Target, the bacterial ribosomal silencing factor RsfS: MEPLELAKKVVEILDELKAENIVMLDVKGMTPMCDYFVIATIISPLQSQAIVDRLEQFGKQQKVPRNLEGGPSSKWILVDLGDVIVHLFGKEERLYYNLEELWKRKS

Starting nanobody, numbered sequentially along the chain: QVQLQESGGGLVQAGGSLRLSCKASGIYVFLRTMTWYRQAPGKERELVALIEINGSTNTVDSVKGRFTISRDNVQNTVYLEMNNLKPEDTAVYYCNAENPPLGANYWGQGTQVTVSS

Folding the sequences together gives this model.
Amino acid sequence: MEPLELAKKVVEILDELKAENIVMLDVKGMTPMCDYFVIATIISPLQSQAIVDRLEQFGKQQKVPRNLEGGPSSKWILVDLGDVIVHLFGKEERLYYNLEELWKRKS
Amino acid sequence: QVQLQESGGGLVQAGGSLRLSCKASGIYVFLRTMTWYRQAPGKERELVALIEINGSTNTVDSVKGRFTISRDNVQNTVYLEMNNLKPEDTAVYYCNAENPPLGANYWGQGTQVTVSS
């Protein structure tokens, strides 16, 4: 699956599970580590666990990497799917770390 | 498995320069606060310099203007450029990676820097 299609499927999963303010960032050429960040706000440990379970199942089906950092109660959870890195933030942590500003393209 | 590997230490004359490297594997340095600490014999470990996730840097007053922390996201490596070295800079230098929301804290094994007078 192409990296953009993978990122779009991740956005669909996050939307189905009610993650808030879902943003996809094209980071191709800014790092060799991936092509896209997908960033969303999470509200509860139950929502976080459901999202992580779905992303790990999806990654397995797509035969892509599935590296996880953070647990369900963490305020920043990272799911590394290879070409796509998913960032799940609590609202306050999302504003503080501001990855969207740091990694936006300056065109 | 997460690993931080320091290198670039050694013996140098006072006034000399060294560049320390901390290569990370299993984590990305651009998603961590990366910090250099040092520990001289008989002293407590002390912070030397850090670089935050947003790229902001901070150095302690005793090395300000002489030491510079930086990172290379492509090589997944953090550097400490040490200039105008003094005998009091003699210590084991440690690389640290932390991300407070995750609670994880990782340490390298250290590299010896010895500054002769």

All structures and outcomes here are computed, so stronger or weaker binding is a prediction rather than a measurement.

## Design 1

What does R32Y, in the binder's CDR1, do to binding?

Prediction: Predicted affinity increases, and this design becomes the parent sequence. R32 forms a salt bridge with E69, on a target strand, whereas Y32 makes a hydrogen bond to it. Binder Y106 also gains a hydrogen bond to E69, and binder Y28 packs against target D80. A neutral partner appears to serve this carboxylate well.

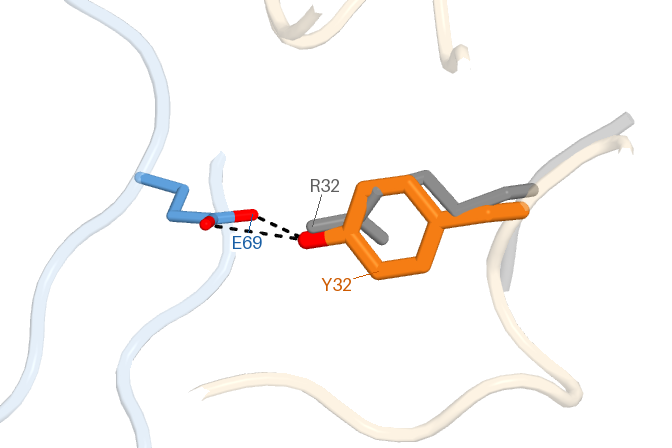
R32Y beside target E69, with the old side chain gray, the new one orange and target residues blue. Here and below, any dashes link polar atoms that lie close in one sampled model; the discussion ignores those that don't recur across predictions.

## Design 2

How does P101A, in CDR3, compare with the parent sequence?

Prediction: Computed binding goes down, so proline stays. Both residues pack against target W76 and Y97, and the contacts do not explain the difference. Losing proline's rigidity is one possible cost.

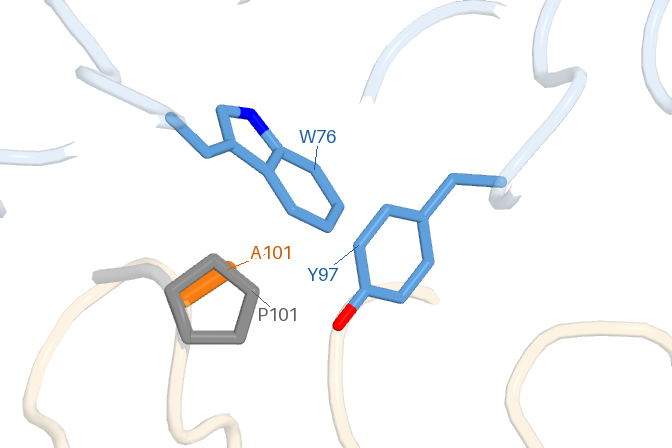
P101A with target W76 and Y97.

## Design 3

What happens with L31Y in CDR1?

Prediction: This design is expected to be a weaker binder and is set aside. Leucine packs against target H87. Tyrosine keeps that contact, adds a hydrogen bond to it and reaches target M33 and L78. However, binder Y28 loses its packing on target D80 and I85, and binder F30 leaves target F37. The larger ring may displace its neighbours.

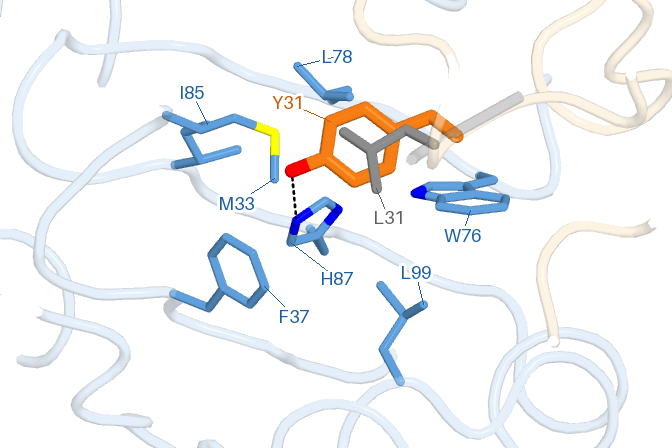
L31Y among target residues including M33, L78 and H87.

## Design 4

What is the effect of P101A+L102M in CDR3?

Prediction: Predicted affinity increases, and both substitutions enter the parent sequence. A101 still packs on target W76 and Y97 and now forms backbone-to-backbone hydrogen bonds with target K75 and W76. At binder position 102, leucine's contacts with target E69, W76 and I77 give way to methionine's with W76 and L78.

Since P101A alone lowers computed binding, methionine makes the difference when alanine is present. Its flexible side chain may let the loop settle where alanine's backbone NH, which proline lacks, can pair with the target.

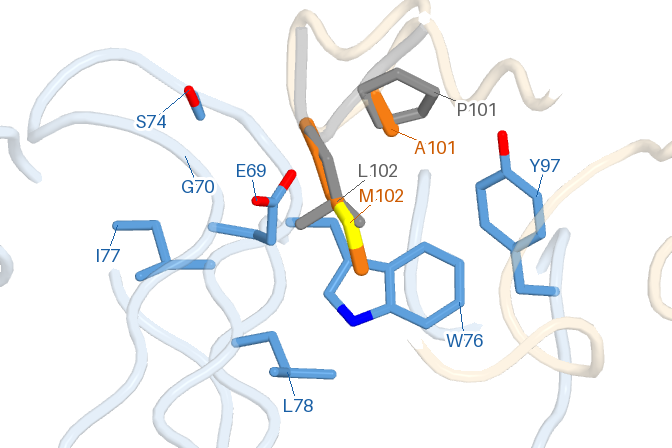
P101A+L102M with target residues including W76, L78 and Y97.

## Design 5

How does Y32H, in CDR1, affect binding?

Prediction: Computed binding goes up, and H32 is carried into the parent sequence. Histidine hydrogen-bonds to target E69, as tyrosine does. Binder L31, N76 and Y106 lose packing on target L78, M33 and E69, respectively, so added contact does not explain the gain. The smaller ring may simply offer its hydrogen bond in a better geometry.

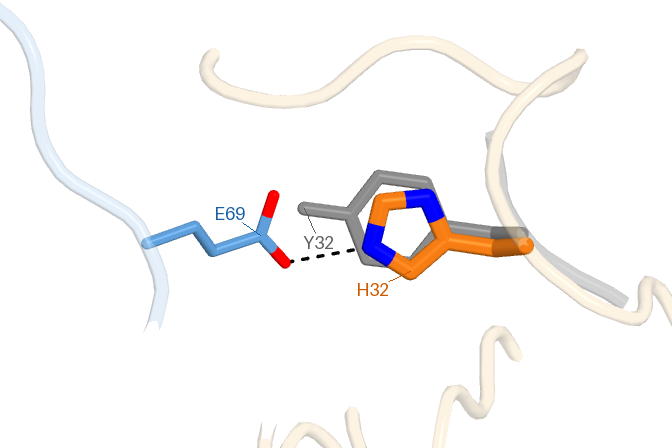
Y32H beside target E69.

## Design 6

What follows from Y28T+I53V, in CDR1 and CDR2?

Prediction: Predicted affinity decreases sharply, and neither substitution is kept. Y28 packs on target M33, D80 and I85 and hydrogen-bonds to D80, while threonine retains only M33. I53 rests against target W76 and Y97, while valine merely grazes target Y97 and L99. Both shorter side chains give up contact, so either could be responsible.

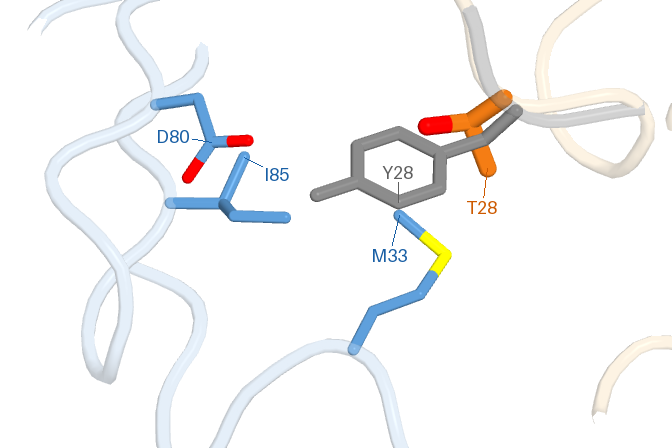
Y28T with target M33, D80 and I85.

## Design 7

How does the binder fare with N54Y in CDR2?

Prediction: It is expected to be a much weaker binder, so N54 remains. Asparagine packs on L102 in a target helix. Tyrosine keeps this contact, packs on target Y97 and hydrogen-bonds to the backbone of target Y96 and Y97. These additions do not explain the loss, though a bulky ring may be awkward to accommodate here.

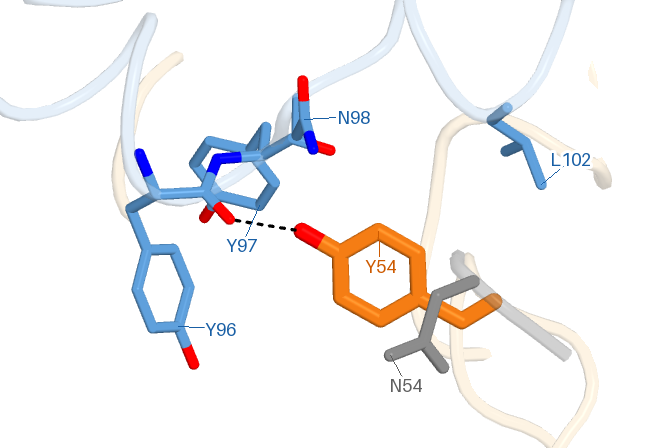
N54Y near target Y96, Y97 and L102.

## Design 8

What does L31Q+Y106N, in CDR1 and CDR3, do?

Prediction: Computed binding goes down steeply, and the parent sequence stands. L31 packs on target M33, W76 and H87, whereas glutamine contacts W76 and L78. Y106 only brushes target E69, and asparagine makes no lasting contact. Placing a polar amide against a largely nonpolar patch is a plausible cost, but the two substitutions are not tested separately.

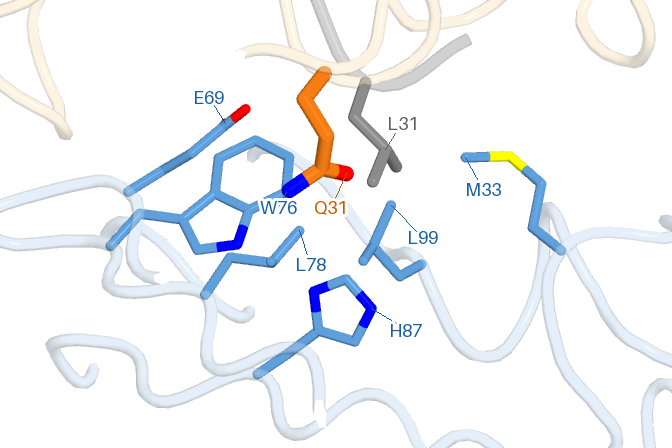
L31Q among target residues including M33, W76, L78 and H87.

## Design 9

What happens with H32F in CDR1?

Prediction: Predicted affinity decreases, and histidine is retained. Phenylalanine cannot hydrogen-bond to target E69 and has no steady contact with the target. Binder A104 and Y106 gain packing on E69, and binder L31 on target L78, without making up the difference. Position 32 seems to need a hydrogen-bond donor as well as a suitable shape.

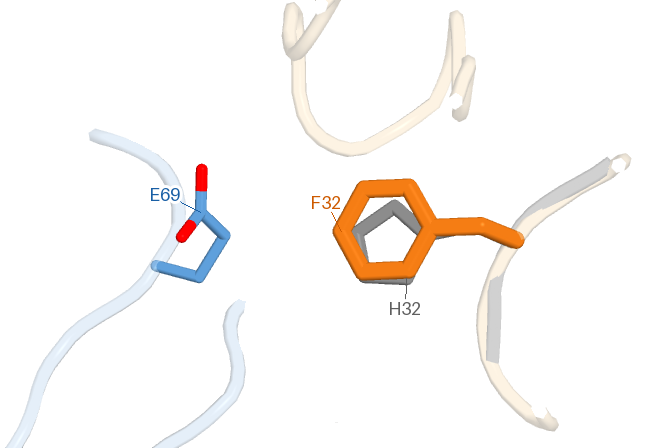
H32F beside target E69.

## Design 10

How does M102F, in CDR3, compare with the parent sequence?

Prediction: A much weaker binder is expected, and methionine stays. Both side chains pack on target E69, W76 and L78. However, the hydrogen bond from M102's backbone to target S74 disappears, as do binder A101's backbone bonds with target K75 and W76. The rigid ring probably disturbs the loop's backbone pairing, and extra packing elsewhere does not compensate.

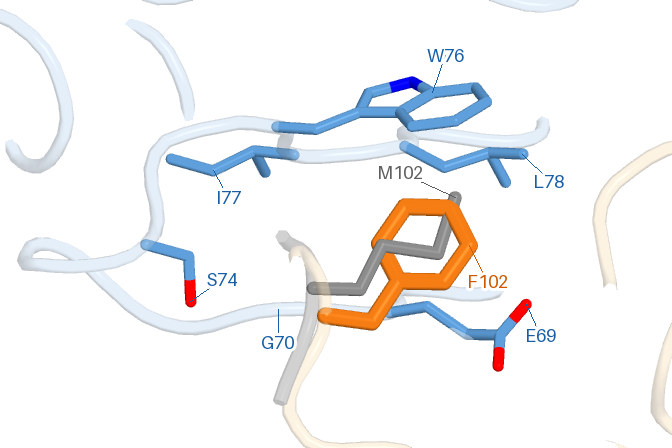
M102F with target residues including E69, S74, W76 and L78.

## Design 11

What is the effect of A104P+Y106H in CDR3?

Prediction: Computed binding goes down, so the pair is dropped. A104 and Y106 touch target E69 only lightly, and neither replacement holds a steady contact. Nearby contacts shift: binder M102 loses target L78, which binder Y28 and L31 now touch, and Y28 loses target I85. One or both substitutions may act indirectly through the shape of CDR3.

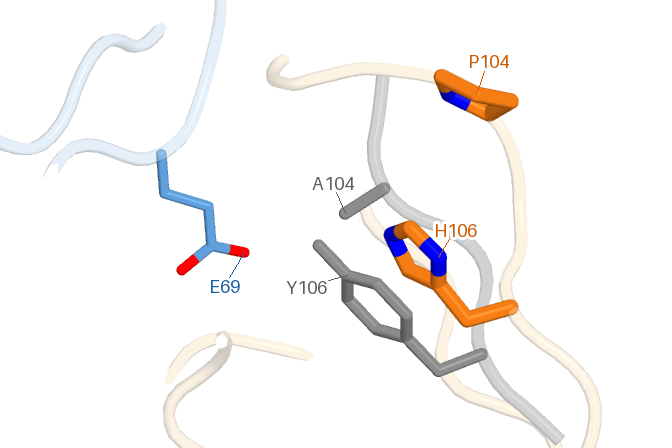
A104P+Y106H near target E69.

## Design 12

What follows from N54S+A101V, in CDR2 and CDR3?

Prediction: Predicted affinity decreases greatly, leaving the parent sequence unchanged. Serine barely reaches target L102, on which asparagine packs. Valine keeps alanine's packing on target W76 and Y97 and adds K75 and E93, but loses the backbone hydrogen bonds with K75 and W76. Its branched side chain may obstruct that pairing, although N54S could also contribute.

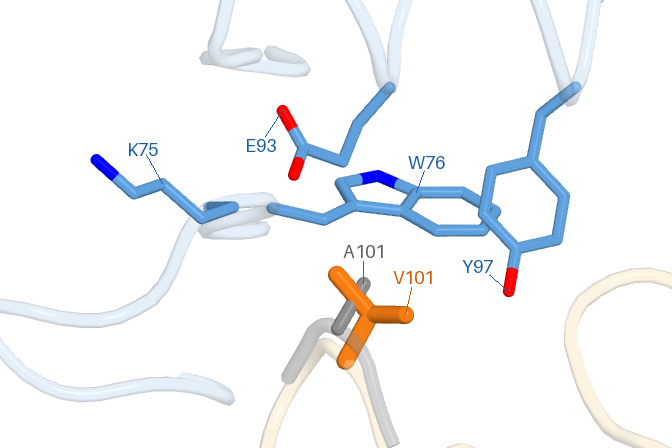
A101V with target K75, W76, E93 and Y97.

## Design 13

How does the binder fare with I53L+M102L, in CDR2 and CDR3?

Prediction: It is expected to be a far weaker binder, and neither change is adopted. L53 packs on target W76 and Y97 just as isoleucine does. Leucine at binder position 102 keeps target E69 and W76 but trades L78 for I77, and its backbone bonds to target G70 instead of S74. That shift fits the preference for methionine in designs 2 and 4, but I53L may carry its own cost.

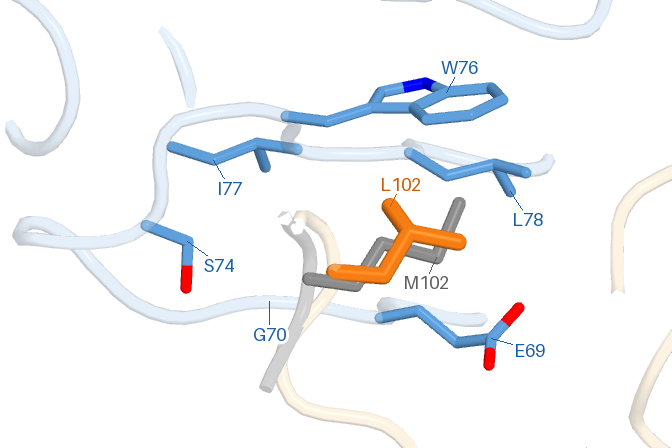
M102L with target residues including G70, S74, I77 and L78.

## Design 14

What does M102N, in CDR3, do to binding?

Prediction: Computed binding goes down, and M102 is kept. Asparagine hydrogen-bonds to target E69 and the backbone of target W76, and packs on E69 and G70. It gives up methionine's packing on W76 and L78 and the bond to target S74. The new polar contacts apparently cannot replace what a long nonpolar side chain provides.

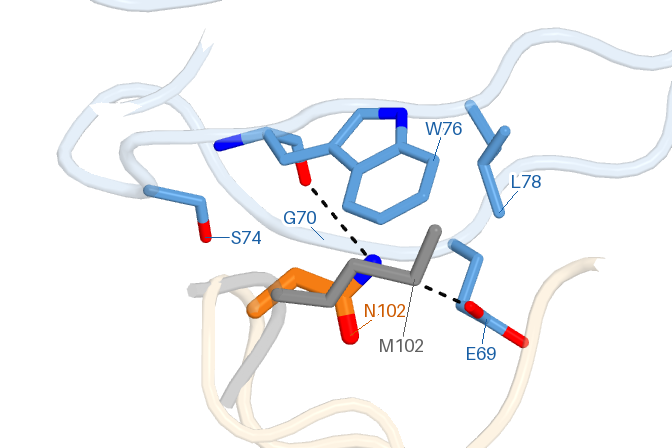
M102N with target E69, G70, S74, W76 and L78.

## Design 15

What happens with Y28K+N99Q, in CDR1 and CDR3?

Prediction: Predicted affinity decreases by a wide margin, so both are discarded. Lysine keeps target M33 and forms a salt bridge with target D80, but loses tyrosine's packing on D80 and I85. Glutamine keeps N99's contact with target W76 and adds packing and a hydrogen bond to target Y97. Binder M102 loses its bond to target S74. The lost ring or a disturbed CDR3 could account for the result.

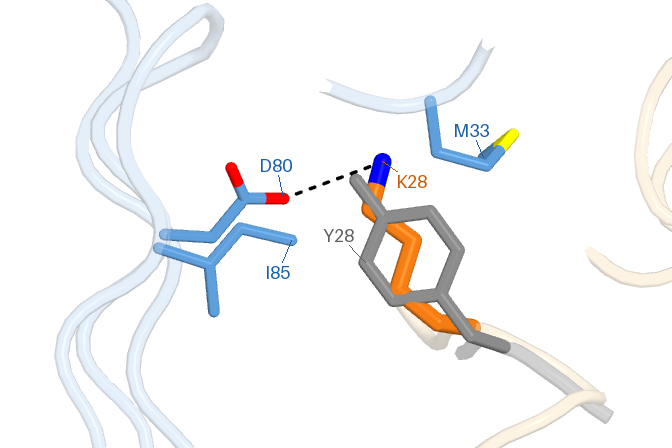
Y28K with target M33, D80 and I85.

## Design 16

How does I27D, in CDR1, affect binding?

Prediction: Computed binding goes down markedly, and I27 stays. Isoleucine packs on target E69, whereas aspartate sits against target M33. Binder H32 loses its hydrogen bond to E69, and binder Y28 its contact with target I85. Repulsion between the new carboxylate and E69 may push the binder into a poorer position.

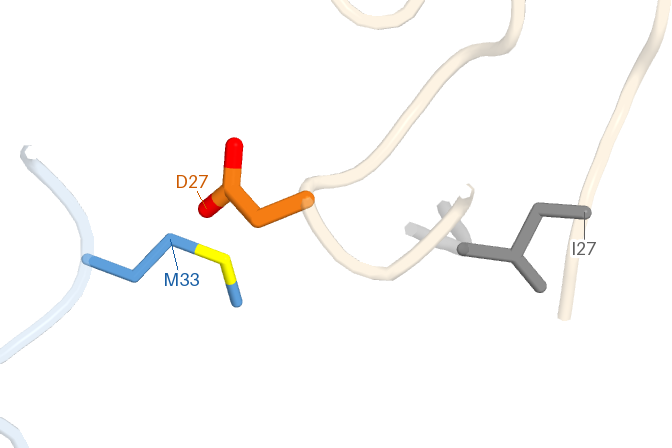
I27D near target M33, with the old binder laid onto the new pose.

## Design 17

What is the effect of Y28W+M102L, in CDR1 and CDR3?

Prediction: This design is expected to be a much weaker binder and is not carried forward. Tryptophan keeps target M33 and the hydrogen bond to target D80 but loses packing on D80 and I85. Leucine again swaps target L78 for I77 and bonds to G70 instead of S74. The loss cannot be divided between the two substitutions.

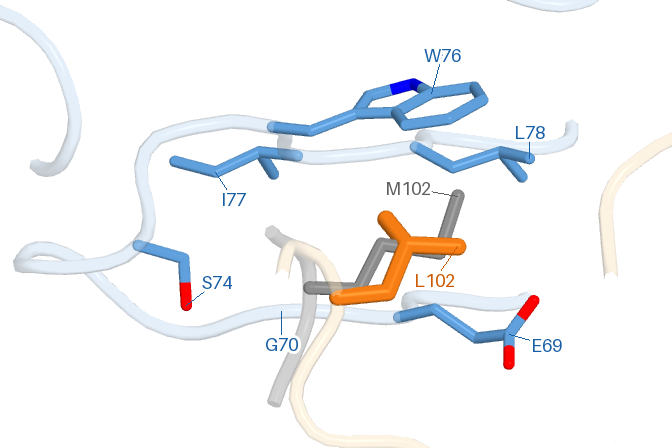
M102L with target residues including G70, W76, I77 and L78.

## Design 18

What follows from Y28P in CDR1?

Prediction: Predicted affinity decreases sharply, and tyrosine remains. Proline packs only on target L78, giving up M33, I85 and all contact with D80, including the hydrogen bond. This lone substitution suggests that Y28 is an anchor, though proline may also distort the loop.

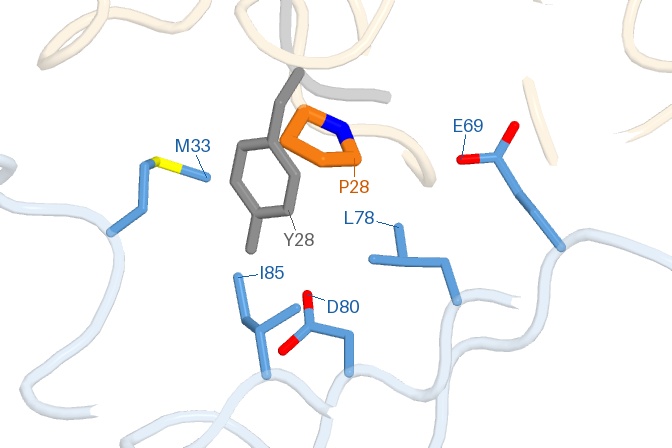
Y28P among target residues including M33, L78, D80 and I85.

## What the predictions favor

The best is design 5, which differs from the start by R32H+P101A+L102M. Its predicted affinity is far higher, and its interface is modelled with confidence.

Final sequence: QVQLQESGGGLVQAGGSLRLSCKASGIYVFLHTMTWYRQAPGKERELVALIEINGSTNTVDSVKGRFTISRDNVQNTVYLEMNNLKPEDTAVYYCNAENPAMGANYWGQGTQVTVSS

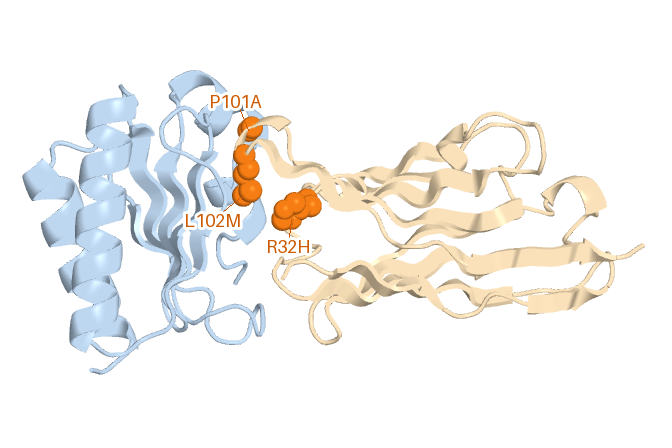
The whole final complex, with the target pale blue, the binder pale orange and side chains that differ from the start shown as orange spheres.

The predictions favor a binder that surrounds target W76, here with L31, I53, N99, A101 and M102. In CDR3, they favor a small residue at 101 together with a long, flexible, nonpolar one at 102. This pair lets the backbone hydrogen-bond to target S74, K75 and W76 while methionine reaches target L78.

In CDR1, tyrosine at 28 supplies both a ring for target M33 and I85 and a hydrogen bond to target D80. Leucine at 31 fits against target M33, W76 and H87. Target E69 is best served by histidine at 32, with nonpolar I27 alongside. In CDR2, I53 and the compact N54 meet target Y97 and L102, respectively. Binder F30 adds packing on target W103, and framework N73 contacts target T31 and P32, though neither is varied here.

The predictions argue against bulky rings at binder positions 31, 54 and 102, a short polar side chain at 102, an acid at 27, proline at 28 and a side chain that cannot hydrogen-bond at 32. Extra contacts often fail to improve computed binding, especially when they come at the expense of Y28's packing or the CDR3 backbone pairing.